User: The starting design is a nanobody against an acyl carrier protein from Bacillaceae. How does it sit?

Target: MSDEFILEKIRSIITSYTPLKPEDINLESHLTDELELDSADLLELVMTAEEQFNINIDDSIFEEVKTIQHIVNTIKESKIVN

Nanobody: QVQLVESGGGVVQPGRSLRLSCAASGFTFSVQLMGWYRQAPGKQRELVARIIVSDGRTNYADSVKGRFTISRDNSKNTMYLQMNSLKPEDTAVYYCAAWEPIADGLFKGYWGQGTQVTVSS

Folding the sequences together gives this model.
């Protein structure tokens, strides 16, 4: 999976429950400082990504995630679930 | 002081059931995510089940779907894992975990000491 493919999916997820537009969401975007996502938004993002990519994301991401790029990298490294 | 205390582990025969409990205390903010993890000897720790506190949405590892049920008692701040139809592959140390929001939208994770579950004939 390419970074662009994953980014587009993340854009779709975030815009489904926030007022953000896809052009506001870029790889370098900071989740809390720039996108103003709160902890509930981050939880929803991760849980929805697990469902859509059919992966298990290690919950340690919740202590470490700061940017969209970090989420993209974590998705690329995650184990596929069947 | 944040504390998570697991209980309910033991040795059982295949096909039997166990119920694990996790009592949580000492949080300064509302916990938003709780879950059960397990680690078998020589393997990486893996998610078993998690529950979102606010809406009760659950998520399970494929290997336990239909057999395990996570639940929570808000009045006791206690999480449970009902483990039915146990298999030898379920043998592991089971840990409860809780995630508390902190400043800047990040979470702080807390882990229990673990409880051993052994499934053997």
């Amino acid at each position: 999976m390419s970074d662009e493919f994953i980014l587009e999916k993340i854009r779709s997820i975030i815009t489904s429950y926030t007022p953000l537009k896809p052009e506001d969401i870029n790889l370098e975007s900071h989740l809390t400082d720039e996108l103003e996502l709160d902890s509930a938004d981050l939880l929803e993002l991760v849980m929805t990504a697990e469902e859509q990519f059919n992966i298990n994301i290690d919950d340690s991401i919740f202590e470490e995630v700061k940017t969209i790029q970090h989420i993209v990298n974590t998705i690329k490294e995650s184990k596929i679930v069947n | 002081q944040v504390q998570l205390v697991e209980s309910g582990g033991g040795v059982v025969q295949p096909g039997r059931s166990l119920r694990l409990s996790c009592a949580a205390s000492g949080f300064t903010f509302s916990v938003q995510l709780m879950g059960w993890y397990r680690q078998a000897p020589g393997k990486q720790r893996e998610l078993v089940a998690r529950i979102i506190v606010s809406d009760g949405r659950t998520n399970y590892a494929d290997s336990v779907k239909g057999r395990f049920t996570i639940s929570r008692d808000n009045s006791k701040n206690t999480m449970y894992l009902q483990m039915n139809s146990l298999k030898p592959e379920d043998t592991a140390v089971y840990y409860c975990a809780a995630w508390e929001p902190i400043a800047d939208g990040l979470f702080k994770g807390y882990w229990g000491q673990g409880t051993q579950v052994t499934v053997s004939s």

Reply: Every structure and binding effect here is predicted by computation, not measured. Numbering is sequential along each chain, with no antibody scheme.

The nanobody's L33, I52 and F107 cover a hydrophobic patch of target L43, M47 and F62. Its R50 and R57 pair with nearby acidic residues, while W99 in CDR3 lies against target D59 and E63.

User: What does I52->V with F107->E do?

Reply: I52 touches target L43 and M47; F107 rests on target S39 and F62, sharing a backbone hydrogen bond with F62. Predicted binding is greatly reduced, and no reliable pose emerges. A carboxylate may suit this greasy, acid-rimmed patch badly, but neither mutation is isolated.

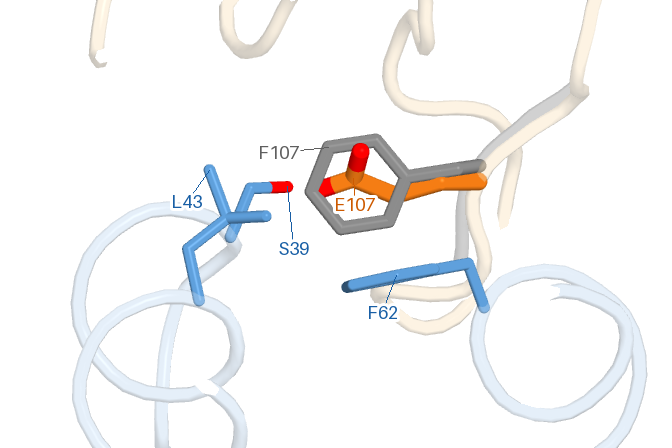
F107->E beside target S39, L43 and F62, with the old side chain gray, the new one orange and target residues blue. In every panel, a dashed line is a polar contact in that particular model; a bond that most other predictions lack is treated as absent in the text.

User: What about W99->H?

Reply: This replaces the indole lying against target D59 and E63. The mutant is a poorer predicted binder, with uncertain placement. The smaller ring probably covers too little surface.

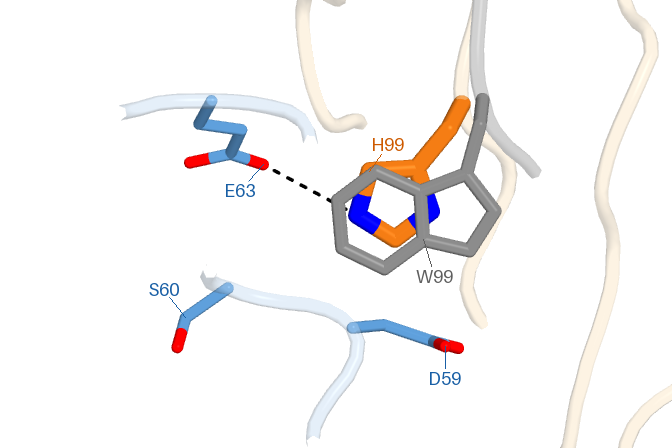
W99->H near target D59, S60 and E63.

User: And W99->P?

Reply: The same indole goes, and predicted binding is reduced. No dependable pose results; proline presumably cannot replace the broad ring and may distort CDR3.

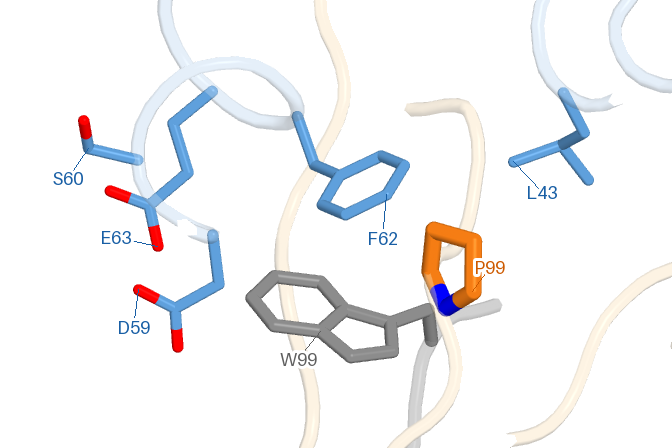
W99->P with target D59, F62 and E63.

User: Suppose R57->Y accompanies W99->P?

Reply: Along with the indole, this removes R57's salt bridge to target E44. The pair is a poorer predicted binder than the start and has no clear pose. The proline alone could account for that.

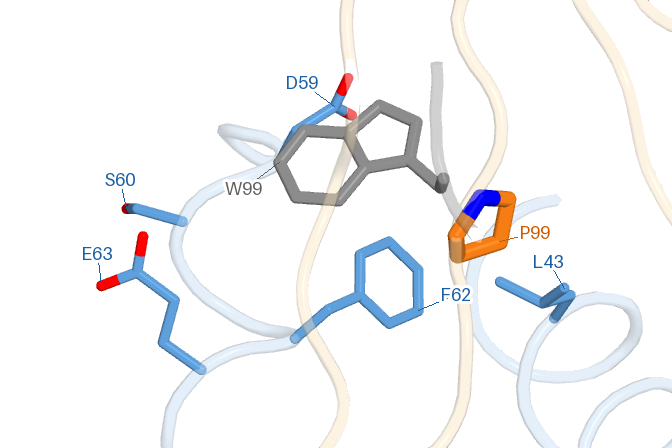
The W99->P site of this pair, near target D59, F62 and E63.

User: How does I52->R fare?

Reply: I52, in CDR2, sits on target L43 and M47. Predicted binding is improved, making this the running best. Arginine keeps both contacts and adds a salt bridge to target E44, so its long stem and charged tip seem to suit the patch's edge.

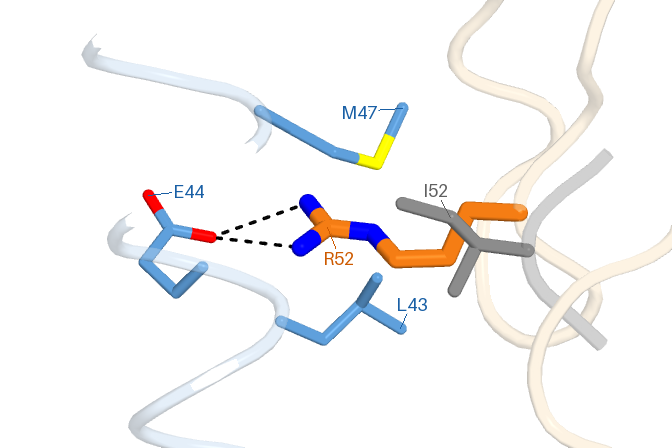
I52->R beside target L43, E44 and M47.

User: What does R57->F do on that background?

Reply: R57 now pairs with target E44 and E51, hydrogen-bonds to T48 and leans on M47. Predicted binding is essentially unchanged, and R57 stays. Phenylalanine retains only the M47 contact, suggesting that the polar links are dispensable or offset by added packing from the nanobody's L33 and W99.

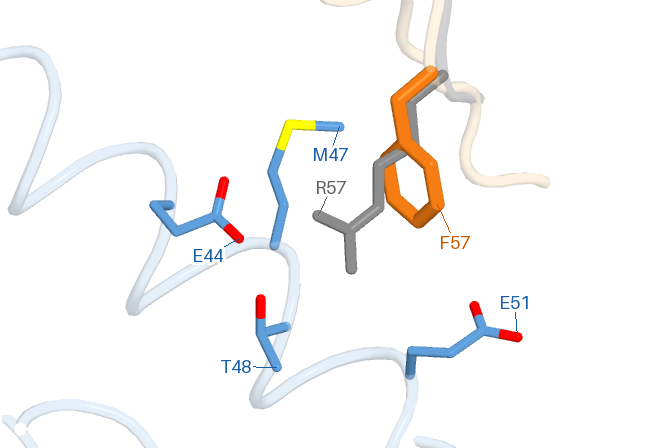
R57->F among target E44, M47, T48 and E51.

User: And L33->I?

Reply: L33, in CDR1, nestles against target L43 and F62. The mutant is a poorer predicted binder. Isoleucine touches the same residues, so the contacts do not explain the loss.

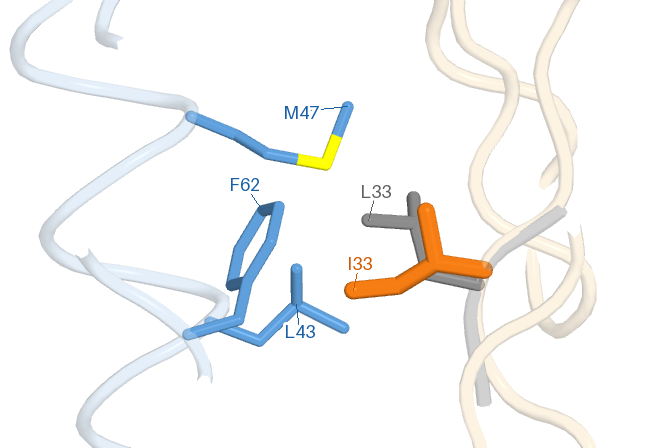
L33->I facing target L43, M47 and F62.

User: What about N59->Y with F107->I?

Reply: N59 only grazes target M47, E50 and E51, whereas F107 lies against target S39 and F62. Predicted binding is sharply reduced, leaving no trustworthy pose. Losing the aromatic ring at 107 is a plausible cause, though the tyrosine could contribute.

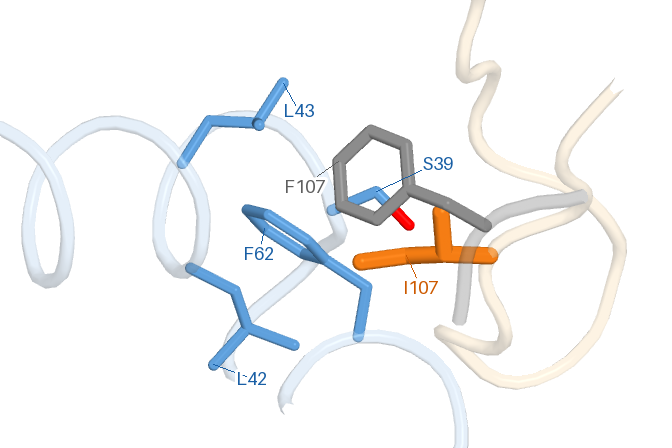
F107->I near target S39, L42, L43 and F62.

User: What happens with R50->Y?

Reply: R50 forms a salt bridge with target E50, hydrogen-bonds to the target's I57 backbone and touches its F62. This is a far poorer predicted binder, with no settled pose. Tyrosine likely cannot reproduce that charged network.

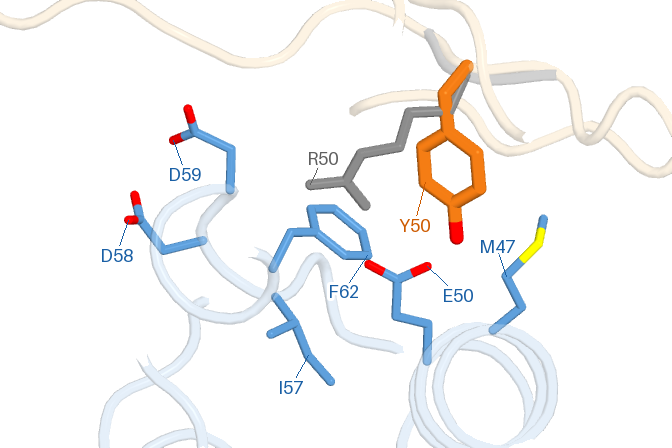
R50->Y laid onto the running best's pose, near target E50, I57 and F62.

User: And R50->N?

Reply: The same links to target E50, I57 and F62 are at stake. Predicted binding is again greatly reduced, and placement is uncertain. Polarity alone seems insufficient without arginine's reach and charge.

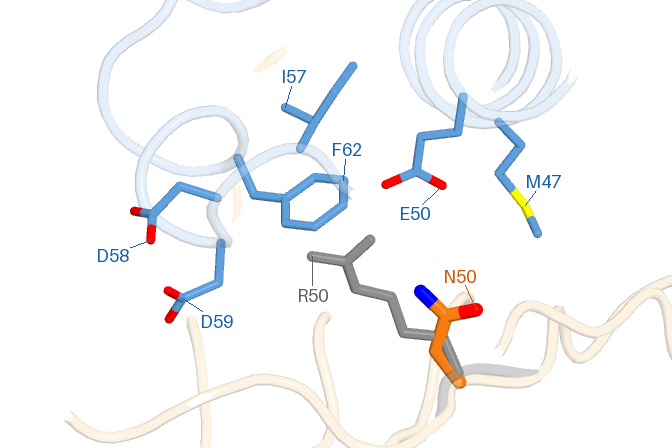
R50->N overlaid on the running best's pose, near target E50, I57 and F62.

User: How about R52->Y with G105->N?

Reply: R52 contacts target L43, M47 and E44; G105 skims target T32, S39 and L42. The pair is a poorer predicted binder. Tyrosine keeps the hydrophobic contacts but trades the E44 salt bridge for a hydrogen bond to target E50, while asparagine just brushes target F62. The lost charge may matter, but either mutation could be responsible.

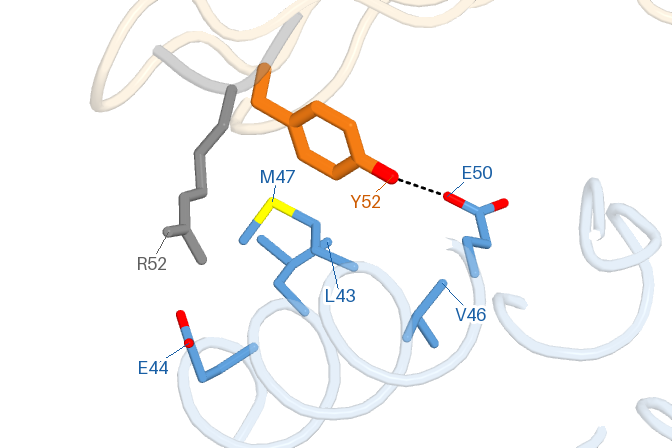
R52->Y among target L43, E44, M47 and E50.

User: What does D104->G do?

Reply: D104, in CDR3, scarcely reaches target T32. This mutant is a better predicted binder and becomes the running best. Glycine itself adds no contact, but the nanobody's L106 backbone now hydrogen-bonds to target S39, F107 reaches target L42, and W99 regains target E63. Added flexibility, or less negative charge near an acidic target, may let the loop settle.

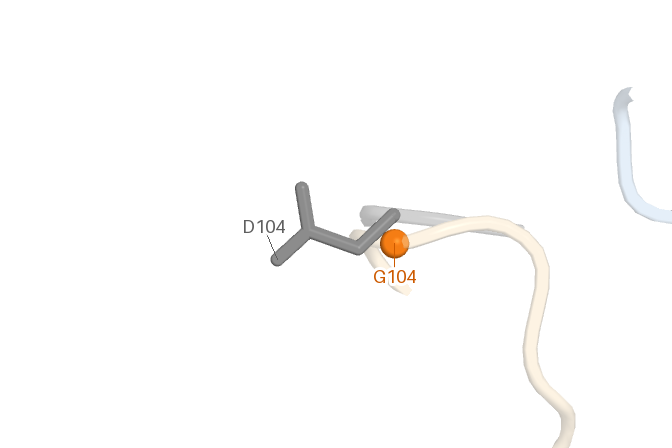
D104->G, with no target residue close enough to draw.

User: And W99->R?

Reply: W99 now spans target D59, F62 and E63. Predicted binding is severely reduced, with no credible pose. Despite the acidic neighbours, the site appears to need a broad ring more than a positive charge.

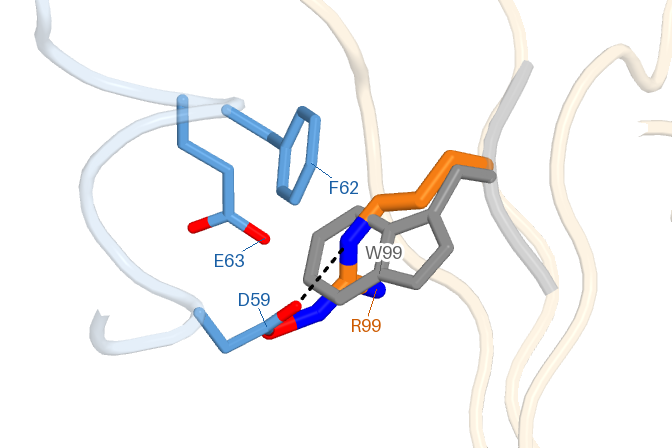
W99->R beside target D59, F62 and E63.

User: What about R52->K?

Reply: R52 lies across target L43 and M47 and pairs with E44. Lysine gives a poorer predicted binder. It keeps those contacts, although others lapse, including F107's with target L42. Arginine's shape may matter beyond its charge.

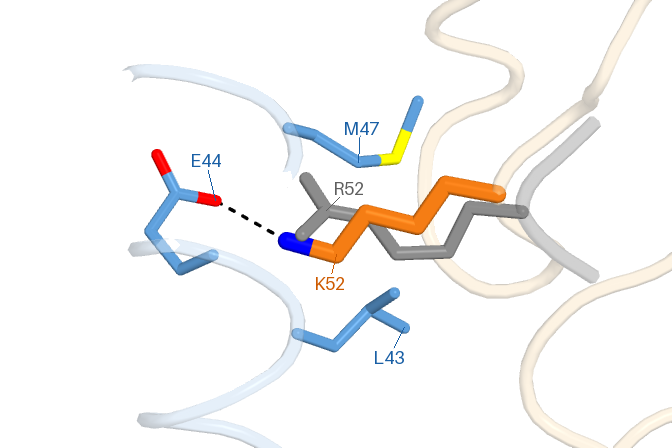
R52->K near target L43, E44 and M47.

User: How does A103->E with G105->I fare?

Reply: A103 has no stable contact, and G105 only brushes target T32, D38, S39 and L42. Predicted binding is improved, and both mutations join the running best. Isoleucine fits against target L31, T32, L37, D38 and L42, while E103 finds no steady partner. Filling that partly hydrophobic site is the likely gain, though neither mutation is tested alone.

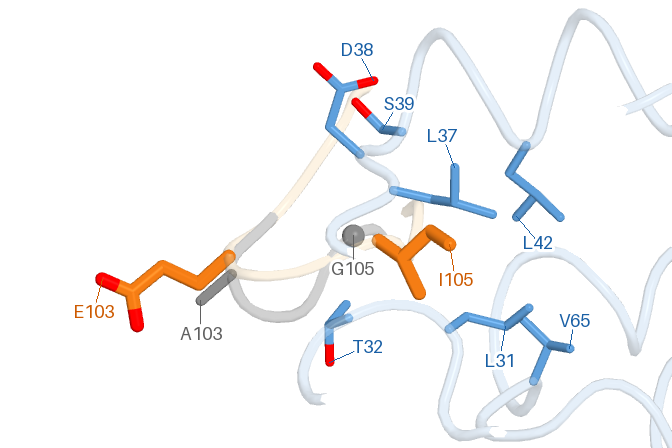
G105->I and A103->E, with target L31, T32, L37, D38 and L42.

User: And I105->V?

Reply: This trims the side chain lying on target L31, T32, L37, D38 and L42. The result is a better predicted binder and the new running best. Valine hydrogen-bonds to T32 through its backbone and keeps the other contacts, while G104 gains a backbone hydrogen bond with target S39. The smaller group probably lets the loop sit more snugly.

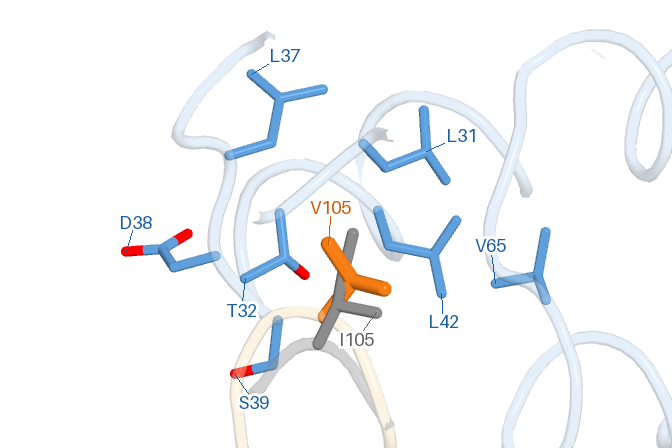
I105->V among target L31, T32, L37, D38 and L42.

User: What does N59->H do?

Reply: N59 now touches target M47 and hydrogen-bonds to its backbone and to target E50. Predicted binding is about the same, so N59 stays. Histidine rests on E50 and hydrogen-bonds to the target's N56 and I55 backbone, apparently an even exchange.

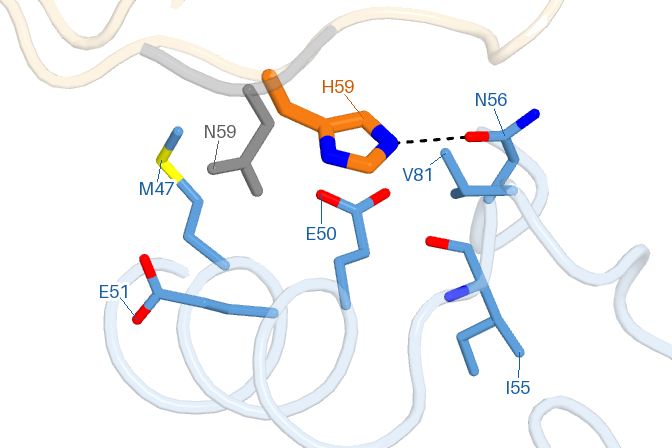
N59->H near target M47, E50, I55 and N56.

User: How about G109->V?

Reply: G109's backbone hydrogen-bonds to target E63. With valine, predicted binding is reduced. The bond gives way to a glancing contact, perhaps because a branched side chain hinders close approach.

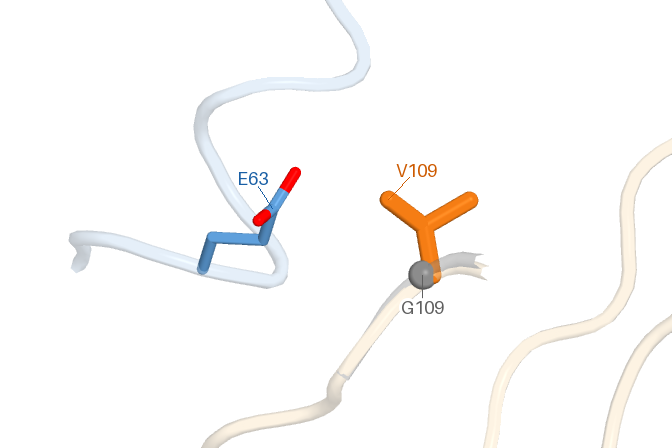
G109->V beside target E63.

User: And R57->Q with V105->S?

Reply: R57 engages target E44, M47, T48 and E51; V105 sits against target L31, L37, D38 and L42 and bonds to T32. This mutant is a much poorer predicted binder. Glutamine keeps only M47, and serine hydrogen-bonds to T32 and the L37 backbone but loses valine's packing. Since R57->F is tolerated, serine seems the likelier cause, though the two are not separated.

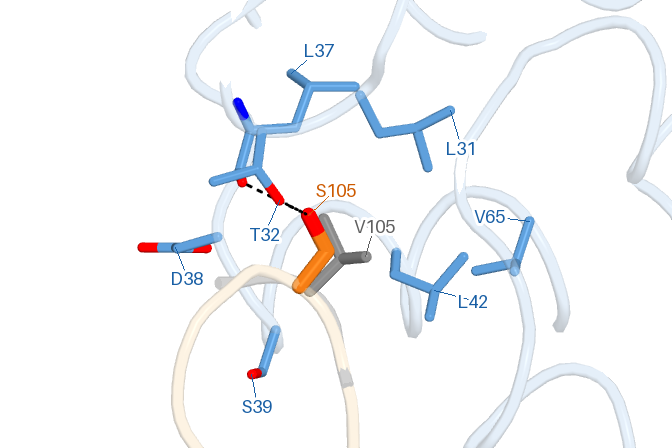
V105->S among target L31, T32, L37, D38 and L42.

User: Which design ranks highest overall?

Reply: The one carrying I52->R, A103->E, D104->G and G105->V. It is a far better predicted binder than the start, with a confidently modelled interface.

Sequence: QVQLVESGGGVVQPGRSLRLSCAASGFTFSVQLMGWYRQAPGKQRELVARIRVSDGRTNYADSVKGRFTISRDNSKNTMYLQMNSLKPEDTAVYYCAAWEPIEGVLFKGYWGQGTQVTVSS

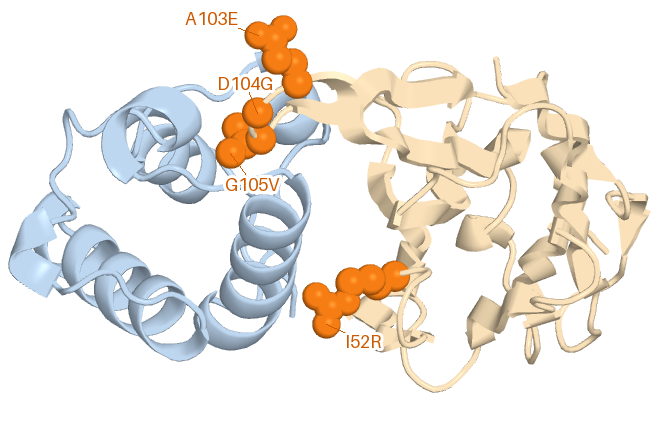
The whole final complex, with the target pale blue, the nanobody pale orange and side chains that differ from the start as orange spheres.

User: What does this target want from a binder?

Reply: The predictions favor hydrophobic cover for target L43, M47 and F62, with arginines reaching the surrounding acids. On the nanobody, that means leucine at 33, tryptophan at 99, probably phenylalanine at 107, and arginine at 50 and 52. CDR3 does best with glycine at 104 and 109, and a compact hydrophobic valine at 105 against target L31, L37 and L42. Nanobody positions 57 and 59 are more forgiving, accepting phenylalanine and histidine respectively.

The predictions disfavor replacing the nanobody's R50 or W99, adding bulk at 109 and, less certainly, making 105 polar. Even the conservative L33->I and R52->K reduce predicted binding, so side-chain shape appears to count alongside charge and hydrophobicity.